# A minibinder against an archaeal predicted glycosyltransferase

The binder covered a mostly helical surface of its target, a predicted glycosyltransferase from Archaea. Two target helices, one at the C-terminus, presented a nonpolar patch bordered by arginines and a short loop. All structures and binding effects described here came from computation, and none was measured in the laboratory.

Target sequence: MDDVTFMIPAYNEEESIGALLDRIMMLYPDAEIIVVDNNSSDRTAEIAASRGVRVIFEGRQGKTNAMLAAFMNVRTEYAIMMDADCTYPPEDSAHLIDVLKGRGADVVLGSRLKGDVEDGAISRLNRIGNRILSLTATILYHPVSDVCTGHWAFRRRAIDYLVDVGLRYPGFELEAEMFSKLARSDLRIVEVPISYRRRSDEPKLSSLSDGFKIFRTLLMGRLKG

Starting binder, 91 residues: MTRKEIVKEKMIDILKEAYPDMSDEEAEKIIEKIRKSGKNPKSQKKLMKFISKVFGKDIAKFLDLLIDELSKKGDDALKLMWYYFAFLSLL

Structure prediction before any mutation:
Amino acid sequence: MDDVTFMIPAYNEEESIGALLDRIMMLYPDAEIIVVDNNSSDRTAEIAASRGVRVIFEGRQGKTNAMLAAFMNVRTEYAIMMDADCTYPPEDSAHLIDVLKGRGADVVLGSRLKGDVEDGAISRLNRIGNRILSLTATILYHPVSDVCTGHWAFRRRAIDYLVDVGLRYPGFELEAEMFSKLARSDLRIVEVPISYRRRSDEPKLSSLSDGFKIFRTLLMGRLKG
Amino acid sequence: MTRKEIVKEKMIDILKEAYPDMSDEEAEKIIEKIRKSGKNPKSQKKLMKFISKVFGKDIAKFLDLLIDELSKKGDDALKLMWYYFAFLSLL
Repeated sequence: MDDVTFMIPAYNEEESIGALLDRIMMLYPDAEIIVVDNNSSDRTAEIAASRGVRVIFEGRQGKTNAMLAAFMNVRTEYAIMMDADCTYPPEDSAHLIDVLKGRGADVVLGSRLKGDVEDGAISRLNRIGNRILSLTATILYHPVSDVCTGHWAFRRRAIDYLVDVGLRYPGFELEAEMFSKLARSDLRIVEVPISYRRRSDEPKLSSLSDGFKIFRTLLMGRLKG
Repeated sequence: MTRKEIVKEKMIDILKEAYPDMSDEEAEKIIEKIRKSGKNPKSQKKLMKFISKVFGKDIAKFLDLLIDELSKKGDDALKLMWYYFAFLSLL
């Protein structure tokens, strides 16, 4: 894993970021870690810095802005994106990298909907919504079971491609926008099952409004091709 | 597997998530009915009205532009779009 960078966008994750970083460092002591502090108002950046990992500040709020900052700073051949909220077990990251290396893939997505989801980690309404959005992506672009997944593995050339073509939508649209641009490229996308765990606190997502934004992003990506 | 077959499989998954007691045979019958409905021009007009009501006029206007663009580039994507919208109208 010395050829892998973990890219962790974080906004107000003081309760989870320390435990996540400790687990990554225990499992993958040779991996590089970049935390992007997306202008947190709590102790997120302080806690990350106390673990000795690289912390980058991105003042423009939005997961897309944080991830672009991380992409620009990755120097390894491979990288992992994962959320800072401990819902994506870092144990699965090794499998994503193995598939990336072994199957000639440029991007590997971790599908929660094909995997082992802890009871209560995704509401029934959100599972239906995620399947509907993934079906939208399948119709418009490329087969995918979980387009909204937050656990991604990248080969460096996929990162370079995304930086080159750019990412426009700052919010929850990031994954859909990345998928739409990667699916229209010559890069190879593979999807594998992953585990998913409950958050310790309630998600603050307005699923109807955010779902419409994601849906719109998928449609716009098809037109703007 | 063709894209059409993948889309059908995913629709069945959604139906069984929404209606856990639904059999595969029941889901397949619903899917076939939706597929036939999505090919009908009169049903397509009703579906665009439904989309405007549920998703808003801005999304409906954008879909009109997308449909025009897909018509220029290929039939299969447009057929899948109508099939999909018929499916969404039942949820």

Binder helix 1 lay along target residues Arg124 to Val144, helix 4 followed the target's C-terminal helix, and helix 5 covered target Ile132 to Ile139. Each mutant was made from the baseline, the best design up to that point, and compared with it. Substitutions always refer to the binder.

## Helix 1 and the arginine-rich edge

The first mutant, glutamate 17 to tryptophan with methionine 81 to arginine, was computed to be strongly unfavorable. No reliable binding pose emerged. Glu17, on helix 1, had formed salt bridges with target Arg127 and Arg131, and Met81, on helix 5, had grazed target Ile139 and Leu140. Losing the acid or placing a charge beside nonpolar residues could each have been responsible.

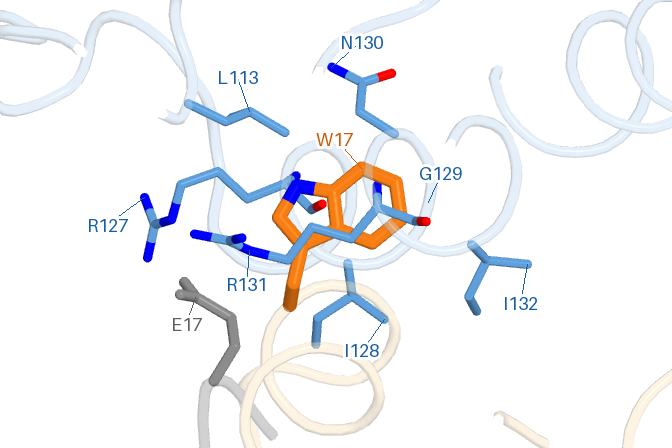
Glutamate 17 to tryptophan, laid onto the earlier design's pose near target Arg127, Ile128 and Arg131, with the old side chain gray, the new one orange and target residues blue. Dashes in these pictures mark polar contacts in a single prediction; the text goes by what most predictions agree on, which may be fewer bonds.

Combining aspartate 13 to tyrosine, proline 20 to aspartate and leucine 65 to methionine was also computed to be very unfavorable, again without a dependable pose. Asp13 and the loop residue Pro20 had only brushed target Arg131 and Arg124, respectively, while Leu65 had rested against target Leu223. These contacts did not explain so large an effect.

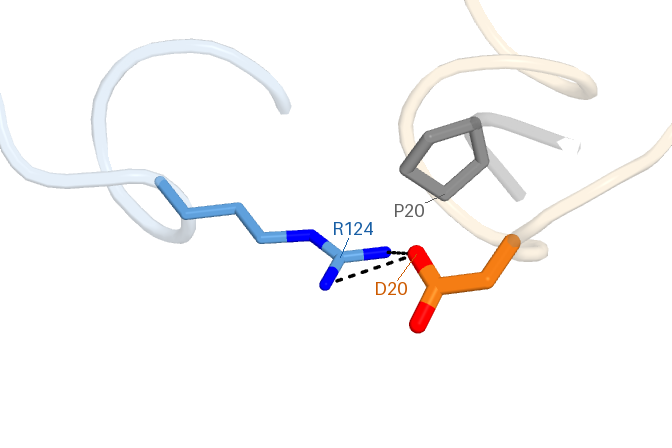
Proline 20 to aspartate, with target Arg124.

## Helix 4 and the target's C-terminal helix

Leucine 65 to glutamate alone was computed to be neutral, and the baseline stayed. The glutamate kept only a glancing contact with target Leu223, suggesting that the leucine's packing had contributed little.

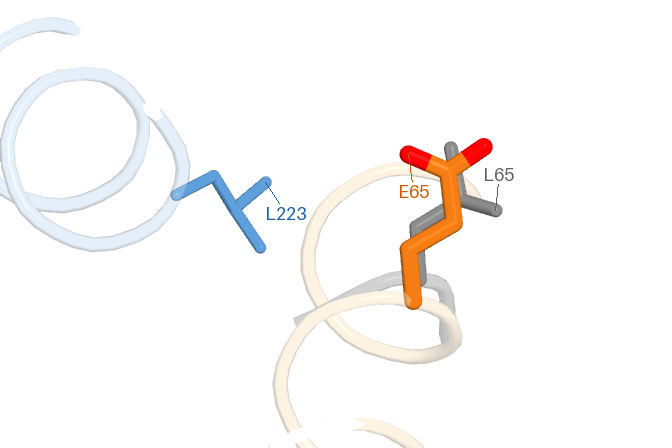
Leucine 65 to glutamate, with target Leu223.

A mutant joining phenylalanine 62 to arginine, leucine 65 to glutamate and phenylalanine 85 to leucine was computed to be favorable and became the baseline. Phe62 had lain against target Met220. Arg62 reached Leu219 and Leu223 as well, plausibly through its long aliphatic stem, although its charge sat near target Arg216. Binder Asp58 gained a salt bridge to that arginine, while position 85 lost its faint contact with target Phe215. Since Glu65 alone had been neutral, the gain probably involved position 62, position 85 or the combination.

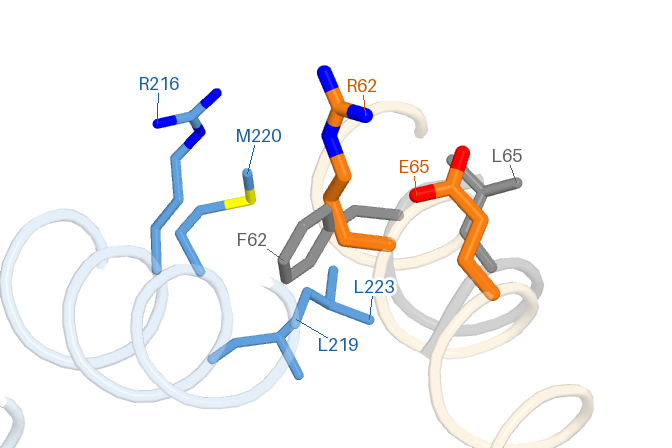
Phenylalanine 62 to arginine and leucine 65 to glutamate, with target Arg216, Leu219, Met220 and Leu223.

Aspartate 58 to leucine made no appreciable computed difference and was not kept. It traded the salt bridge with target Arg216 for packing against Met220, and binder Arg62 no longer sat close to Arg216.

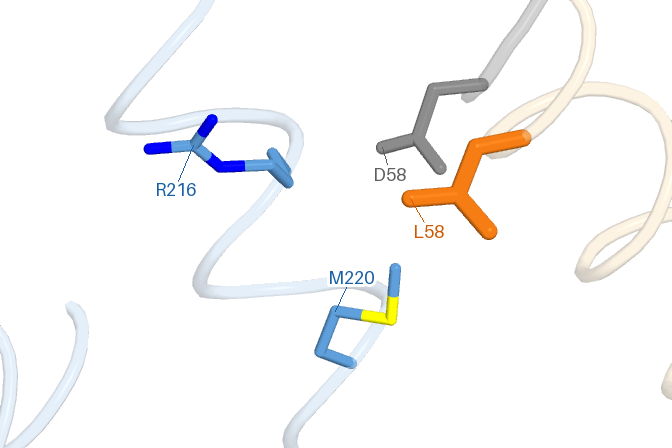
Aspartate 58 to leucine, with target Arg216 and Met220.

## Polar contacts on the two flanks

On helix 1, isoleucine 14 to methionine with glutamate 17 to aspartate was computed to be unfavorable. Met14 still touched target Arg131 and Ile132 but lost Leu135. The shorter Asp17 paired with Arg131, giving up the glutamate's contacts with Arg124, Arg127 and Ile128. Either loss might have mattered.

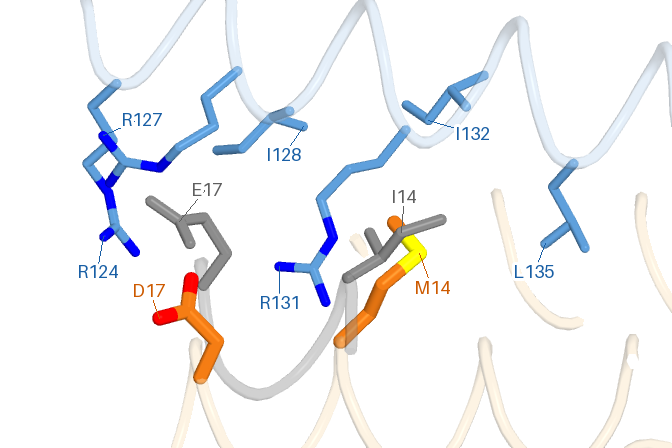
Isoleucine 14 to methionine and glutamate 17 to aspartate, with target Arg124, Arg127, Ile128, Arg131, Ile132 and Leu135.

The computed effect of aspartate 13 to lysine with tyrosine 19 to aspartate was unfavorable too. Asp13 had lain against target Arg131, so lysine brought like charges together. Loop position 19 only skimmed target Arg124 before and after. Repulsion was a plausible cause, though losing the tyrosine could have affected the binder's own fold.

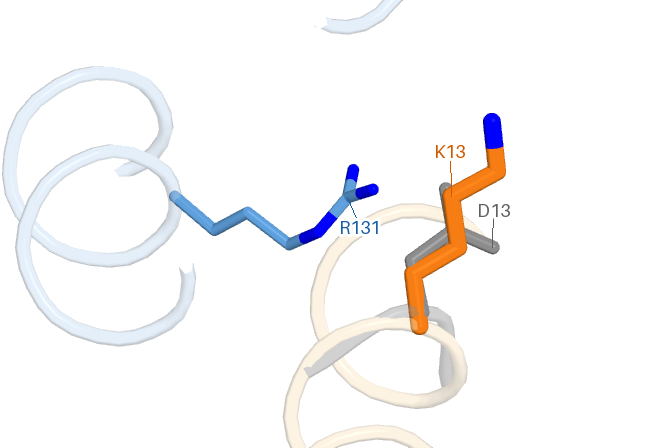
Aspartate 13 to lysine, with target Arg131.

Back on helix 4, aspartate 58 to asparagine was computed to be neutral and was set aside. Asn58 made no stable target contact. As with leucine, both the salt bridge to target Arg216 and that residue's proximity to binder Arg62 disappeared, so the two changes may have offset each other.

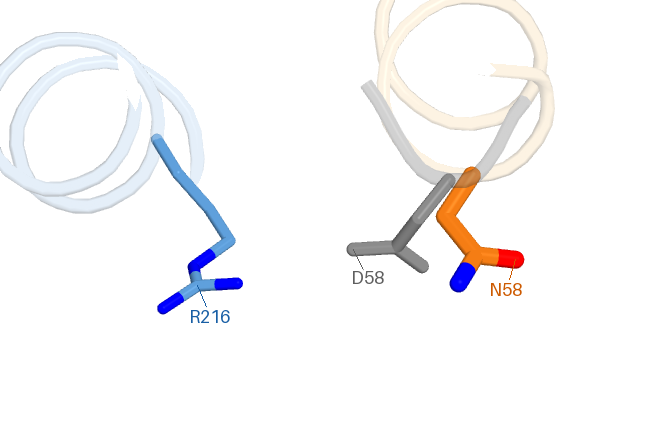
Aspartate 58 to asparagine, with target Arg216.

Lysine 10 to glutamine together with glutamate 69 to lysine was computed to be favorable, and both were carried forward. On helix 1, Gln10 preserved the packing against target Leu135 and Thr138 and the hydrogen bond to the Val144 backbone, while its amide added a hydrogen bond to Thr138. On helix 4, Glu69 had hardly reached the target, whereas Lys69 bonded to the backbone of Leu223 and Gly225 despite the nearby Arg222. A lysine suits the exposed carbonyls at a helix end, but neither substitution was tested alone.

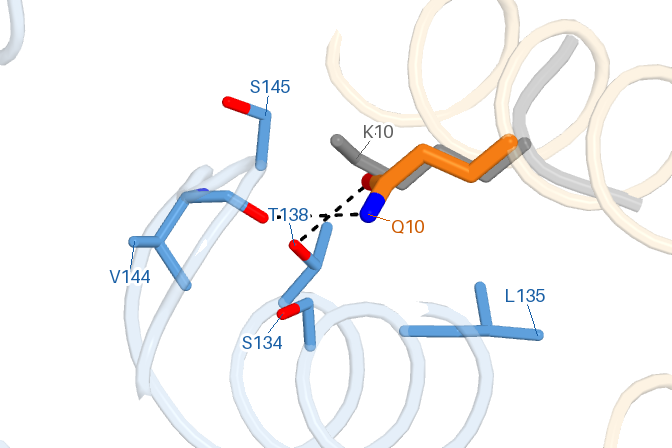
Lysine 10 to glutamine, with target Leu135, Thr138 and Val144.

## The nonpolar patch and its rim

Isoleucine 14 to aspartate was computed to be strongly unfavorable, leaving no credible pose. Ile14 had nestled among target Arg131, Ile132 and Leu135. A short, charged side chain would lose that packing and be costly to bury, even beside an arginine.

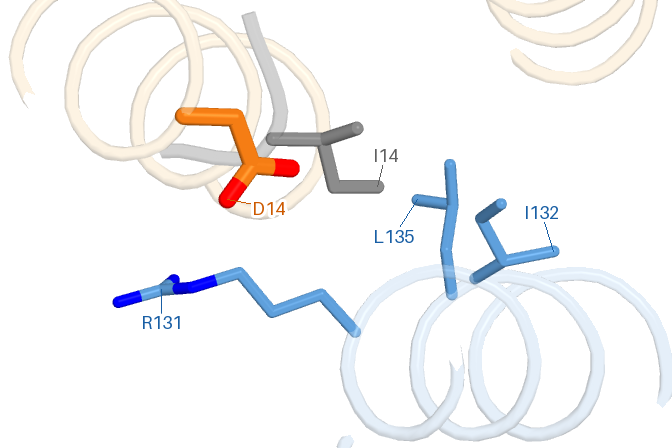
Isoleucine 14 to aspartate, with target Arg131, Ile132 and Leu135.

With methionine 81 to phenylalanine, the computed result was essentially unchanged, as was the baseline. The ring packed against target Leu140, which methionine had only grazed. However, binder Phe55 and Ile59 lost target Phe215, and binder Leu66 lost target Leu219, perhaps cancelling the gain.

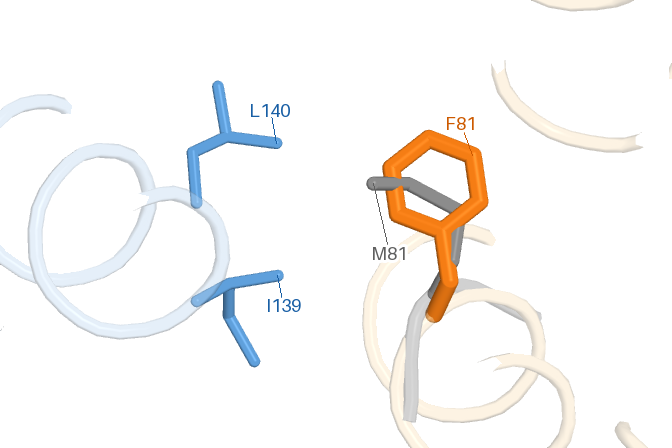
Methionine 81 to phenylalanine, with target Ile139 and Leu140.

Arginine 62 to glutamate, paired with leucine 70 to tyrosine, was computed to be unfavorable. Glu62 kept its packing and replaced the like-charge contact with a salt bridge to target Arg216. Tyr70 hydrogen-bonded to target Arg222, which leucine had scarcely touched. Binder Phe55 lost target Phe215, but the contacts otherwise gave little explanation.

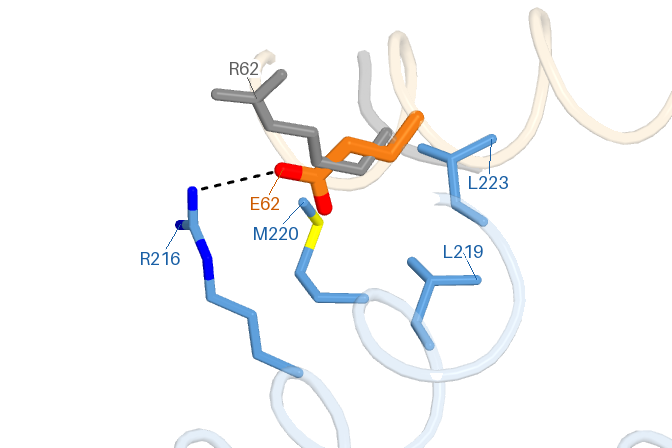
Arginine 62 to glutamate, with target Arg216, Leu219, Met220 and Leu223.

Glutamate 17 to phenylalanine was computed to be unfavorable on its own. The ring lay against target Arg124, Arg127, Ile128 and Arg131 but could not form the glutamate's salt bridges, and binder Asp13 and Pro20 lost their packing. Together with the aspartate mutant, this suggested that the site preferred an acid with glutamate's reach.

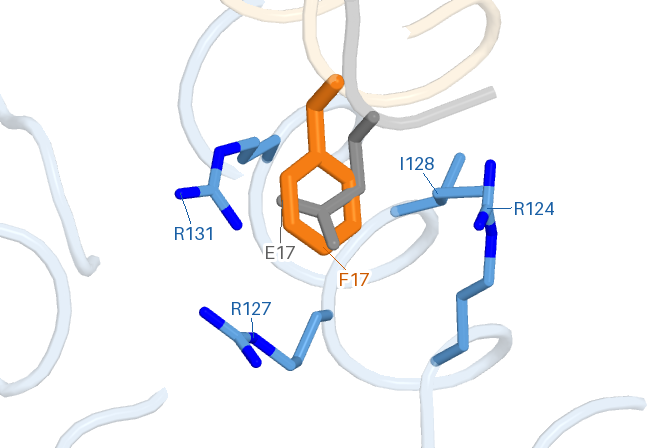
Glutamate 17 to phenylalanine, with target Arg124, Arg127, Ile128 and Arg131.

On helix 5, tyrosine 84 to leucine was computed to be favorable and gave a new baseline. Leucine kept the packing against target Leu135, Thr136 and Ile139 while giving up Phe215 and a hydrogen bond to Thr136. Binder Ile59, Glu65 and Leu66 gained contacts with target Phe212, Leu223 and Leu140, respectively, although binder Arg62 lost Leu219. The smaller side chain may have let helix 4 settle more snugly.

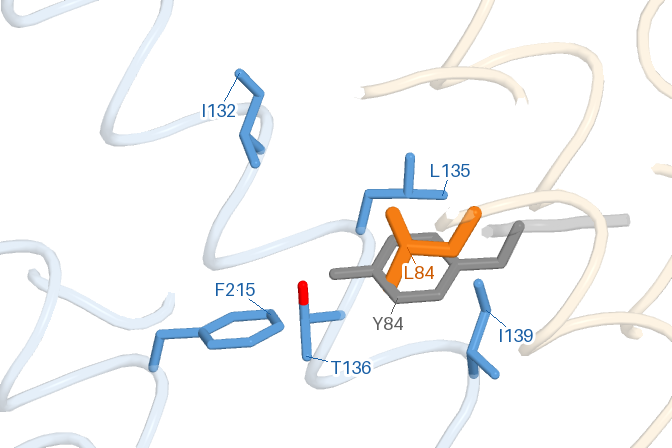
Tyrosine 84 to leucine, with target Leu135, Thr136, Ile139 and Phe215.

Enlarging helix 4's leucine 66 to phenylalanine was computed to be unfavorable. The ring retained target Leu219 and Leu223 but lost Leu140 and Arg222. Binder Phe55 and Ile59 also lost target Phe215, and the Asp58 salt bridge broke, as though the extra bulk had displaced the helix.

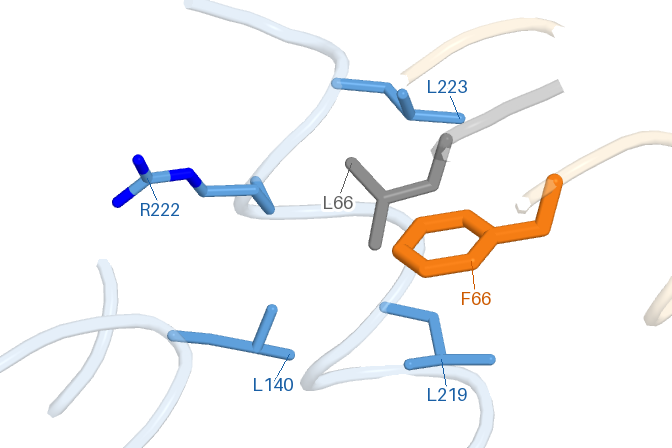
Leucine 66 to phenylalanine, with target Leu140, Leu219, Arg222 and Leu223.

Phenylalanine 55 to methionine with methionine 81 to phenylalanine was computed to be strongly unfavorable. Met55, on helix 3, still touched target Phe212 and Phe215, while Phe81 kept Leu140 and exchanged Ile139 for Leu219. Helix 4 lost packing at positions 59, 65 and 66, and binder Lys69 and Lys73 sat near target Arg222. Phe81 had been neutral only on an earlier baseline containing Tyr84, so the blame could not be assigned to Met55 alone.

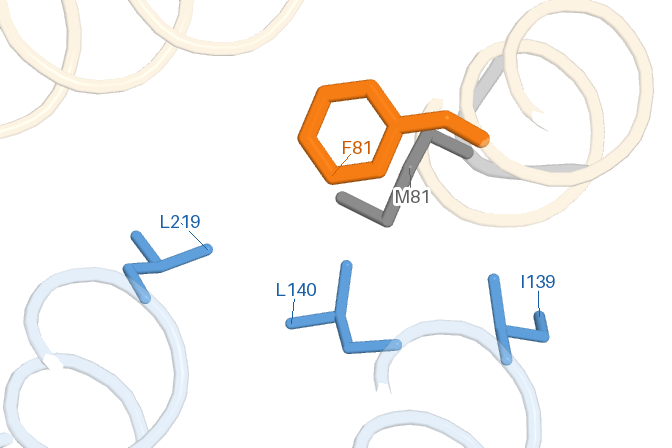
Methionine 81 to phenylalanine, with target Ile139, Leu140 and Leu219.

## The interface as a whole

The best design was the mutant that introduced Leu84, which also carried Gln10, Arg62, Glu65, Lys69 and Leu85. It was computed to be far more favorable than the starting binder, with a confidently predicted interface.

Final sequence: MTRKEIVKEQMIDILKEAYPDMSDEEAEKIIEKIRKSGKNPKSQKKLMKFISKVFGKDIAKRLDELIDKLSKKGDDALKLMWYLLAFLSLL

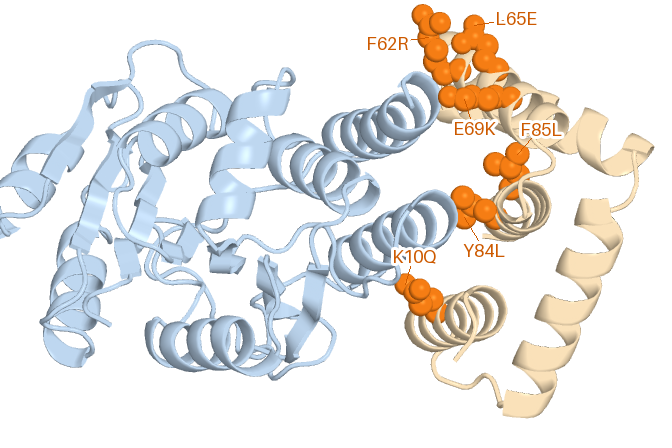
The final complex, with the target pale blue, the binder pale orange and side chains that differ from the start shown as orange spheres.

The predictions favored moderately sized aliphatic side chains on the target's nonpolar patch: binder Ile14 against Ile132 and Leu135, Leu84 against Leu135, Thr136 and Ile139, and Leu66 between Leu140 and the C-terminal helix. Binder Phe55 and Ile59 covered target Phe212 and Phe215, a contact with Phe215 being lost in several unfavorable mutants.

At the rim, they favored Glu17 facing target Arg127 and Arg131. Gln10 at target Thr138, Lys69 at the C-terminal backbone and Arg62 across Met220 and Leu223 were supported only in combinations, while positions 58 and 65 tolerated change. The predictions argued against an acid at position 14 and aromatic rings at 17 or 66, and less certainly against lysine at 13 or Met55 paired with Phe81. An added salt bridge or hydrogen bond did not by itself guarantee better predicted binding.